# Designing a minibinder against a Gloeocapsa acetyltransferase

This site on a GCN5-related N-acetyltransferase from Gloeocapsa sp. PCC 7428 posed a mixed chemical problem: a strand edge offering backbone hydrogen bonds lay beside a hydrophobic patch rimmed with basic residues. An 86-residue minibinder met it with its fourth strand and second helix. All structures and binding outcomes here are computational predictions, not experimental measurements.

Target sequence: MRSQPCMETRRLHENDLELLASAIWLLIPEEDRSDNIASDAYLKQALTDKNCYFILSEIDSTLIGYLSAFRFPAVETTSFQVYLCDIVVDKNFRRKGIGTRMIEELKRCA

Starting binder: MRNPNLKFVGIEVLSSSDKAISVAEEIVEFIEENGVEAEMYPGDGSVVIDMKVSDSDSKLYKILGEIIDEFSDADLKFRLRLEFEE

The two are predicted to dock like this:
Amino acid sequence: MRSQPCMETRRLHENDLELLASAIWLLIPEEDRSDNIASDAYLKQALTDKNCYFILSEIDSTLIGYLSAFRFPAVETTSFQVYLCDIVVDKNFRRKGIGTRMIEELKRCA
Amino acid sequence: MRNPNLKFVGIEVLSSSDKAISVAEEIVEFIEENGVEAEMYPGDGSVVIDMKVSDSDSKLYKILGEIIDEFSDADLKFRLRLEFEE
Repeated sequence: MRSQPCMETRRLHENDLELLASAIWLLIPEEDRSDNIASDAYLKQALTDKNCYFILSEIDSTLIGYLSAFRFPAVETTSFQVYLCDIVVDKNFRRKGIGTRMIEELKRCA
Repeated sequence: MRNPNLKFVGIEVLSSSDKAISVAEEIVEFIEENGVEAEMYPGDGSVVIDMKVSDSDSKLYKILGEIIDEFSDADLKFRLRLEFEE
């Protein structure tokens, strides 16, 4: 019997505060983060907002991908938009379907 | 038997440098190699790519995932905009 590396992709929720903070710290380049490190209270508020989506990918509990997305209503045409920001895939794990898994998880949630 | 109505897909490369333009051109070529029409134009400090919506939104999601997998470089950031009709 062989064991495959376990890749998991999921939306983060209010109980995932430390995981979200870790993803920002580890996956977003140092020069792109940290002008103001978000407080725990701010991150928790964002995680409880139903229109905020934070999606994370792990392989064997190692953080390898992250995206944030935001849903906005548009009133001119009974429609909505989803903006995907902070899209990161670990450079050593590119071309392994991580972006696809994160997009599919967002599609399932939104 | 209609799926949710995805009516617009936009990709914005958050830079207007020569590198950002070149990467955006590569993204357009990738989209067009997959049989989807794309149009590239300048944004505000960015390069914008619009993808023509087709009847099969699963193809568009696949292309978007592959773009993230291939072009997600730490030196360039981009945003995706998906617009749905309710």

Mutations refer to the binder, and target residues are labelled as such. Each mutant was built on the best design so far and compared with it.

## 1. D57E + I68M + R79Y + L80M

D57 had no lasting contact, I68 rested against target I87, G99 and I103, R79 against target C85, and L80 against target L84 and I87. The mutant ranked worse and was dropped. M68 turned to target R94, Y79 only grazed the strand, and M80 traded target I87 for I103. Losing the hydrophobic contacts of I68 may have outweighed any gain.

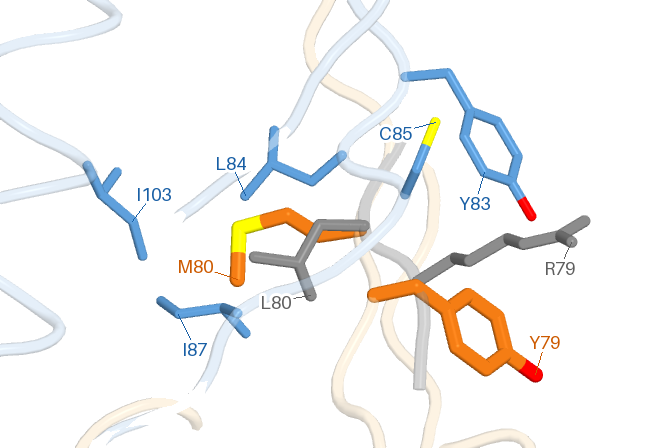
L80M and R79Y near target Y83, L84, C85, I87 and I103, with old side chains gray, new ones orange and target residues blue. Dashes in these pictures mark polar contacts in a single prediction; some don't hold up in repeat predictions, and the text doesn't count them.

## 2. E66K + L82F

E66 brushed target T100, while L82 paired backbones with target V82 and touched target L84. The calculation favored this mutant, and both mutations were kept. The pose shifted, with F82 bonding to the backbone of target F80 and contacting target F80 and V82. K66 remained peripheral, so the aromatic ring was the likelier contributor, though it was not tested alone.

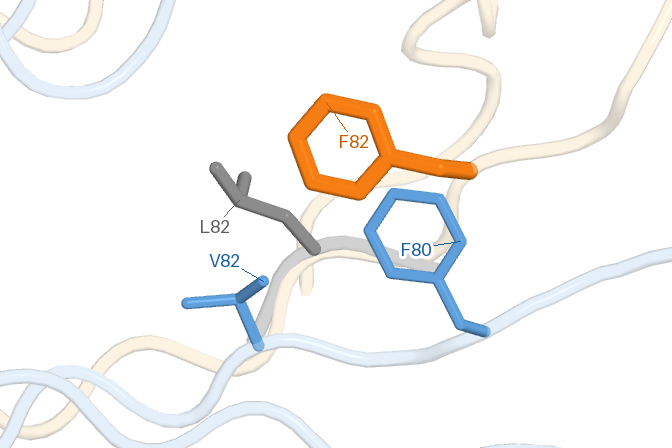
L82F beside target F80 and V82, with the old binder laid onto the new pose.

## 3. R2S + P4N + L14I + S58D

Of these residues, only P4 had a steady contact, with target F80. The predicted effect was positive, and all the mutations were carried forward. D58 formed a salt bridge with target K107, while the other new residues made no steady contact. That charge pair was a plausible source of the gain.

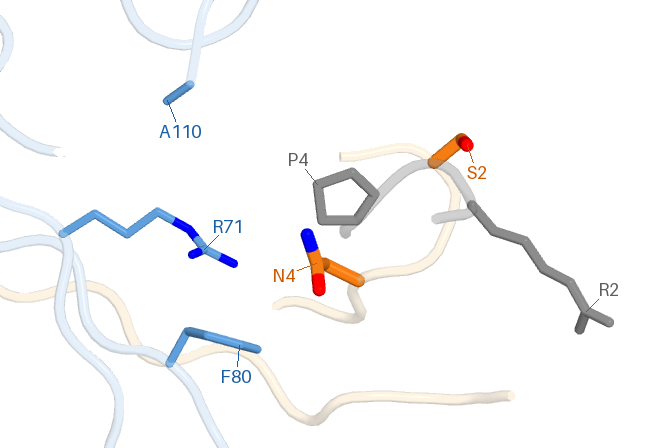
P4N and R2S, shown with target R71, F80 and A110.

## 4. E12R + K66Y + E70Q + R79N

E12 grazed target Y83 and K66 target T100; E70 formed a salt bridge with target R95, and R79 leaned on target Y83. The mutant ranked far worse. Q70 retained hydrogen bonds to target R95 and N79 bonded to target Y83 and C85, but the salt bridges from E70 and from D73 to target R94 disappeared. Neutral hydrogen bonds may have been poor replacements beside these arginines.

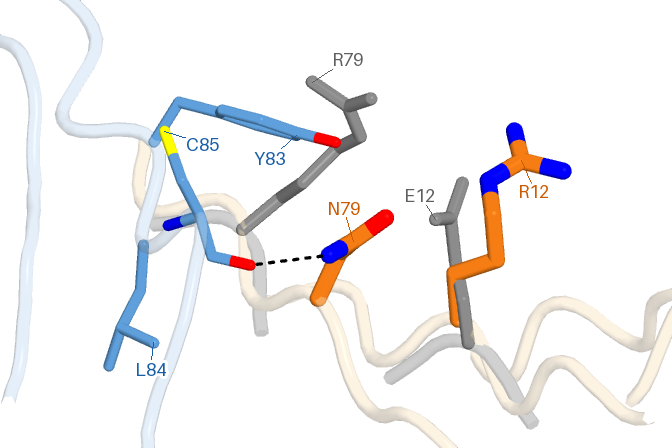
R79N and E12R near target Y83, L84 and C85, with the old binder laid onto the new pose.

## 5. E70R + K77E

E70 paired with target R95, and K77 lay against target Y83 and C85. By the model, this mutant was far less likely to bind, and it could not be placed reliably. Charge repulsion was a reasonable suspect: R70 would face target R95, and E77 could approach target D86.

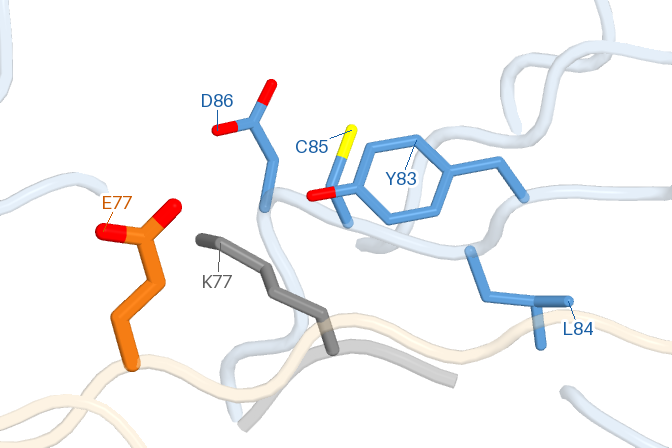
K77E near target Y83, L84, C85 and D86, with the mutant laid onto the earlier pose.

## 6. D58H + E70A + F82I

D58 and E70 bridged to target K107 and R95, and F82 touched target V82. The calculation strongly disfavored the mutant. Both salt bridges vanished, I82 moved against target L84, and in the shifted pose D69 lost its hydrogen bonds to the backbone of target I98 and G99. Removing the acids probably loosened the helix's hold.

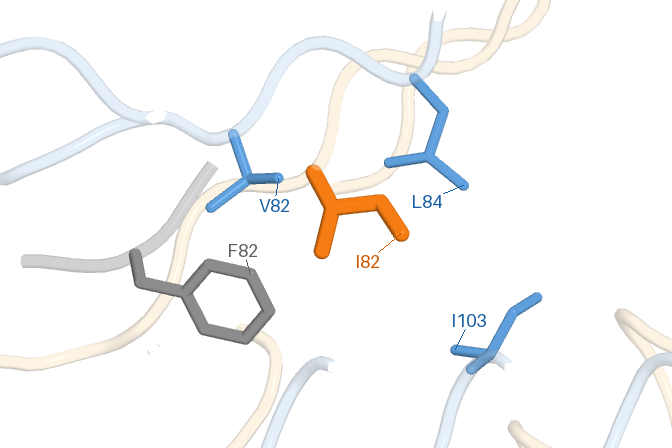
F82I among target V82, L84 and I103, with the old binder laid onto the new pose.

## 7. M1N + A74D + L80M

M1 touched target A110, A74 had no stable partner, and L80 bonded to the backbone of target V82 while contacting target L84. The mutant was expected to be a stronger binder and became the best design so far. The pose shifted: D74 took over the salt bridge to target R94 from D73, and M80 paired backbones with target L84 while reaching target I103. Since L80M also appeared in the poorer first mutant, any benefit from it seemed to depend on its neighbors.

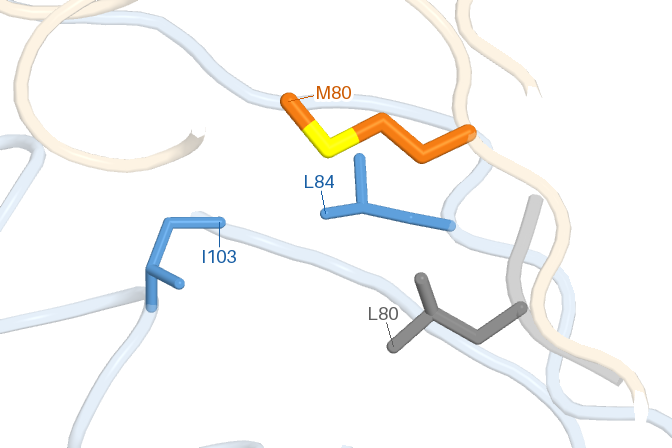
L80M against target L84 and I103, with the old binder laid onto the new pose.

## 8. S16K + D73Q + R79Q

S16 had no steady contact, D73 skimmed target R94, and R79 touched target C85 and bonded to its backbone. The ranking was essentially unchanged, so the mutations were not kept. Q79 preserved those contacts and added a hydrogen bond to target Y83. The charge of D73 appeared dispensable with D74 present.

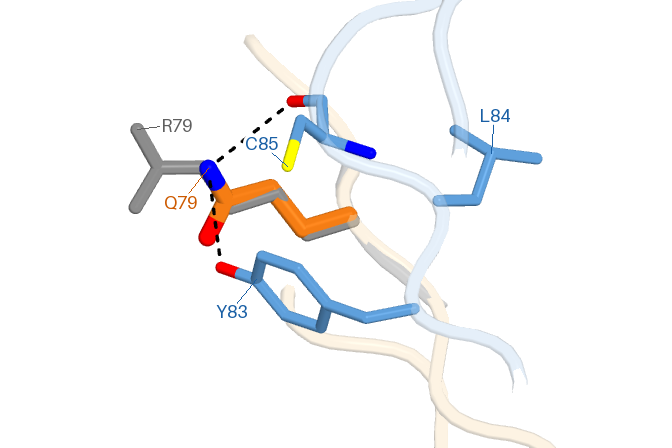
R79Q beside target Y83, L84 and C85.

## 9. R79Y + M80W + F84Y

R79 contacted target C85, M80 target L84 and I103, and F84 target F80 and V82, each also bonding to the target backbone. The predicted effect was strongly negative, and no dependable pose emerged. The bulkier aromatics may have crowded the paired strands, though none could be blamed individually.

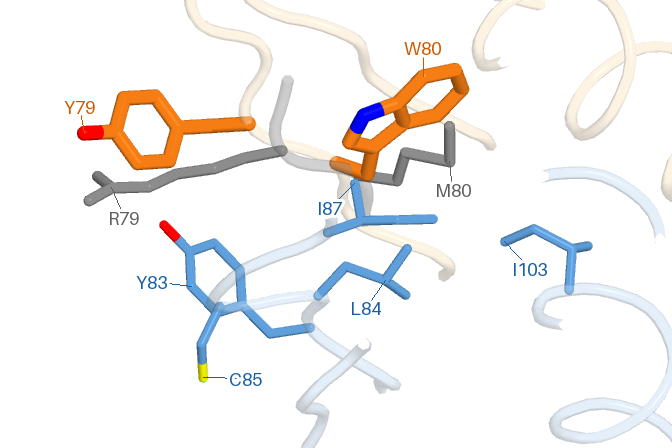
M80W and R79Y with target Y83, L84, C85, I87 and I103.

## 10. D57N + F78N + R81K

The old contacts were all faint: D57 with target K107, F78 with target L84, C85 and I87, and R81 with target Q81, V82 and Y83. The mutant was expected to be a weaker binder. K81 settled against target Y83 and C85, but the pose moved and D74 lost its bridge to target R94. F78 may have helped position the preceding loop.

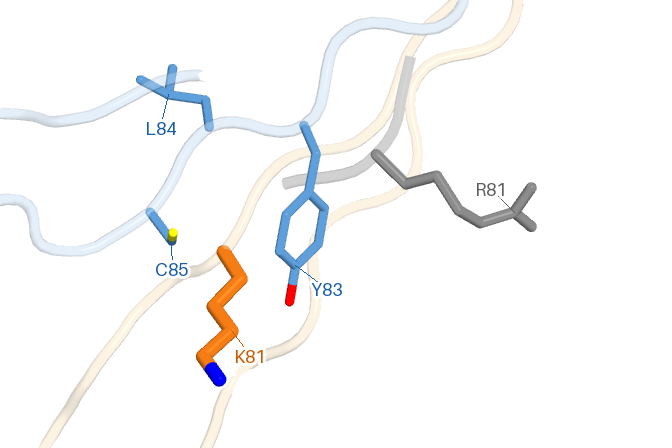
R81K near target Y83, L84 and C85, with the old binder laid onto the new pose.

## 11. M80L + F82L

M80 touched target L84 and I103, and F82 touched target V82. Restoring the starting leucines ranked worse. Backbone pairing survived at both positions, but L80 exchanged target I103 for I87, L82 turned to target L84, and R79 lost its backbone bond to target C85. Methionine and phenylalanine together apparently fitted this surface better.

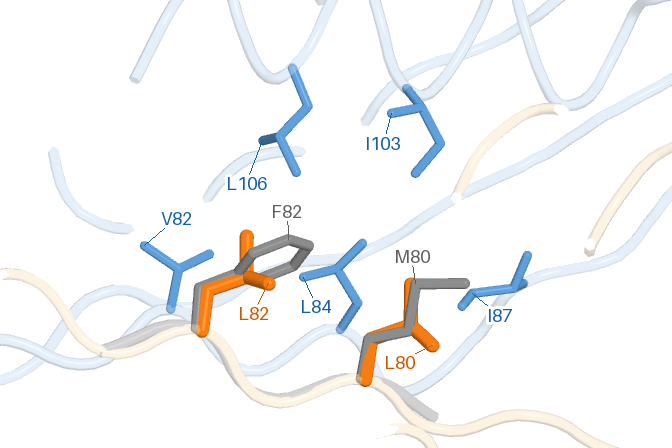
M80L and F82L with target V82, L84, I87, I103 and L106.

## 12. N5K + S54G + R79Q

N5 and S54 had no lasting contacts, while R79 engaged target C85. The predicted effect was neutral, and the best design so far stood. K5 and G54 found no partners, and Q79 again added a bond to target Y83 without evident benefit.

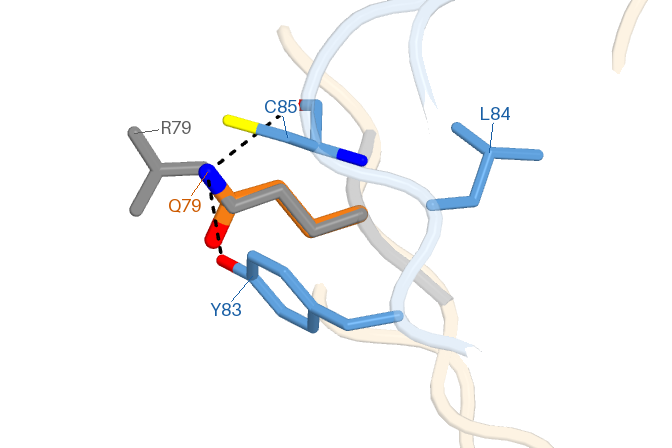
R79Q with target Y83, L84 and C85.

## 13. Y61F + R79Q

Y61 lay against target I103 and K107, and R79 against target C85. The calculation showed no real preference, and neither mutation was adopted. Q79 behaved as before and F61 kept the tyrosine's contacts, suggesting that the hydroxyl contributed little.

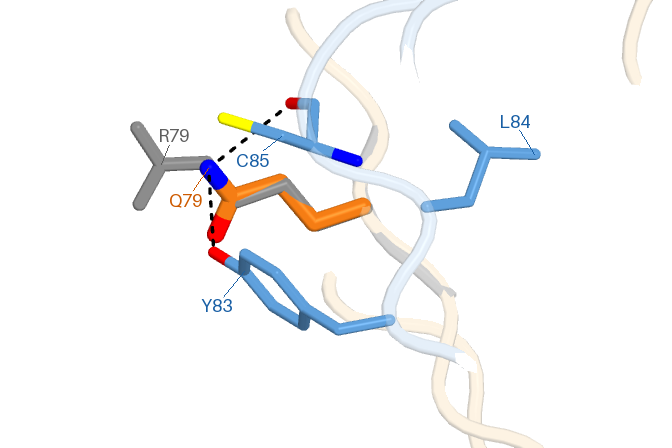
R79Q next to target Y83, L84 and C85.

## 14. K62L + R79Q

K62 had no steady partner, and R79 bonded to target C85. This mutant ranked about level and was set aside. Q79 repeated its contacts, while L62 only brushed target T100, probably too lightly to bury much hydrophobic surface.

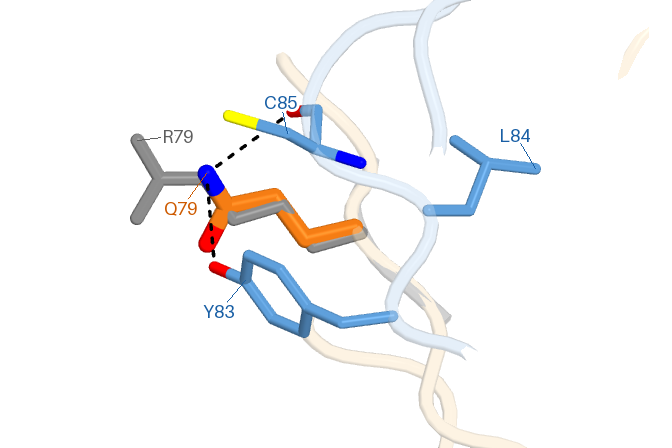
R79Q alongside target Y83, L84 and C85.

## 15. D57W + G65F + D69Y + K77Y

D57 grazed target K107, G65 target G99, T100 and I103, and K77 target D32 and D86. D69 hydrogen-bonded to the backbone of target I98, G99 and T100. The model found this mutant far less likely to bind and gave it no reliable pose. An aspartate suits the exposed amides at the start of a helix, so Y69 probably forfeited that cap, while F65 may have obstructed close helix contact.

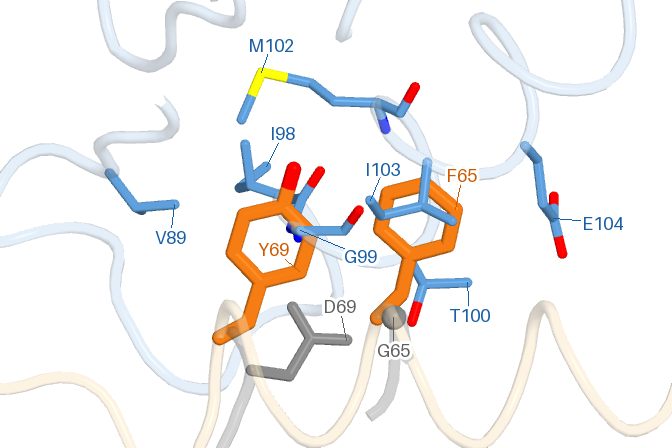
D69Y and G65F near target V89, I98, G99, T100, M102, I103 and E104, with the mutant laid onto the earlier pose.

## 16. E70D + D74T + R81H + F84R

E70 and D74 bridged to target R95 and R94, R81 skimmed the target strand, and F84 rested on target F80 and V82. The mutant ranked far worse. D70 kept its bridge and H81 bonded to target Q81, but T74 hardly reached target R94, and R84 retained only backbone pairing. The lost charge pair and aromatic contacts were the likely costs.

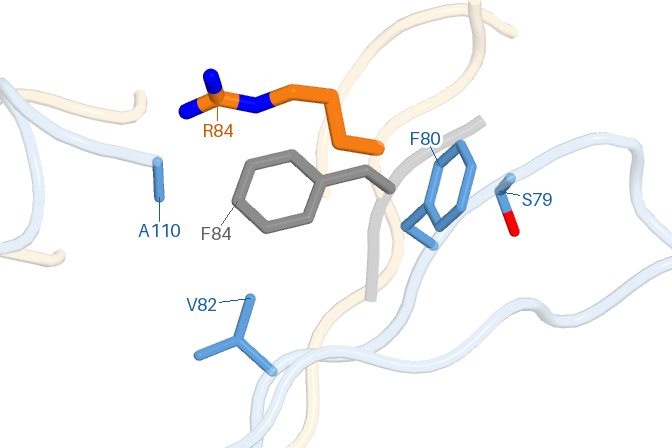
F84R with target S79, F80, V82 and A110.

## What the predictions favor

Mutant 7 was the overall best, ranking far better than the start with a confidently predicted interface. It carried M1N + R2S + P4N + L14I + S58D + E66K + A74D + L80M + L82F.

Final binder: NSNNNLKFVGIEVISSSDKAISVAEEIVEFIEENGVEAEMYPGDGSVVIDMKVSDSDDKLYKILGKIIDEFSDDDLKFRMRFEFEE

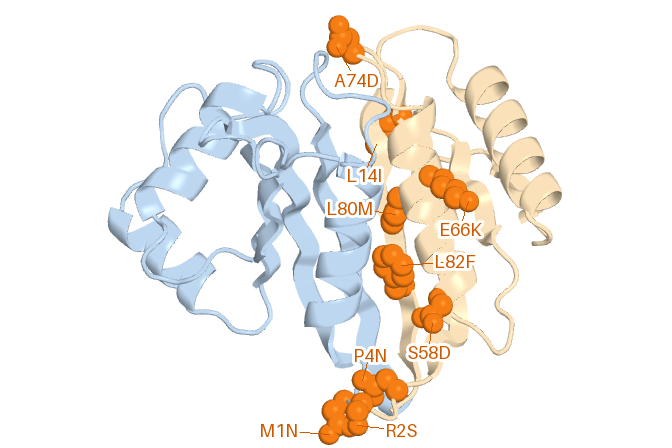
The final complex, with the target pale blue, the binder pale orange and side chains that differ from the start as orange spheres.

The predictions favored a binder strand paired with target F80, V82 and L84, carrying methionine at 80 and phenylalanine at 82 and 84. On the binder helix, they were consistent with tyrosine or phenylalanine at 61 against target I103, isoleucine at 68 against target I87, little bulk at 65, and aspartate at 69 capping the target helix. Acids at binder 58, 70 and 74 complemented target K107, R95 and R94, while E86, never varied, paired with target R71. Binder position 79 accepted arginine or glutamine.

Mutants that removed or reversed the charges at 70 or 74, put arginine at 84, or crowded the strand or helix with large aromatics were strongly disfavored. Because every mutant combined several mutations, these preferences remained inferences about individual positions.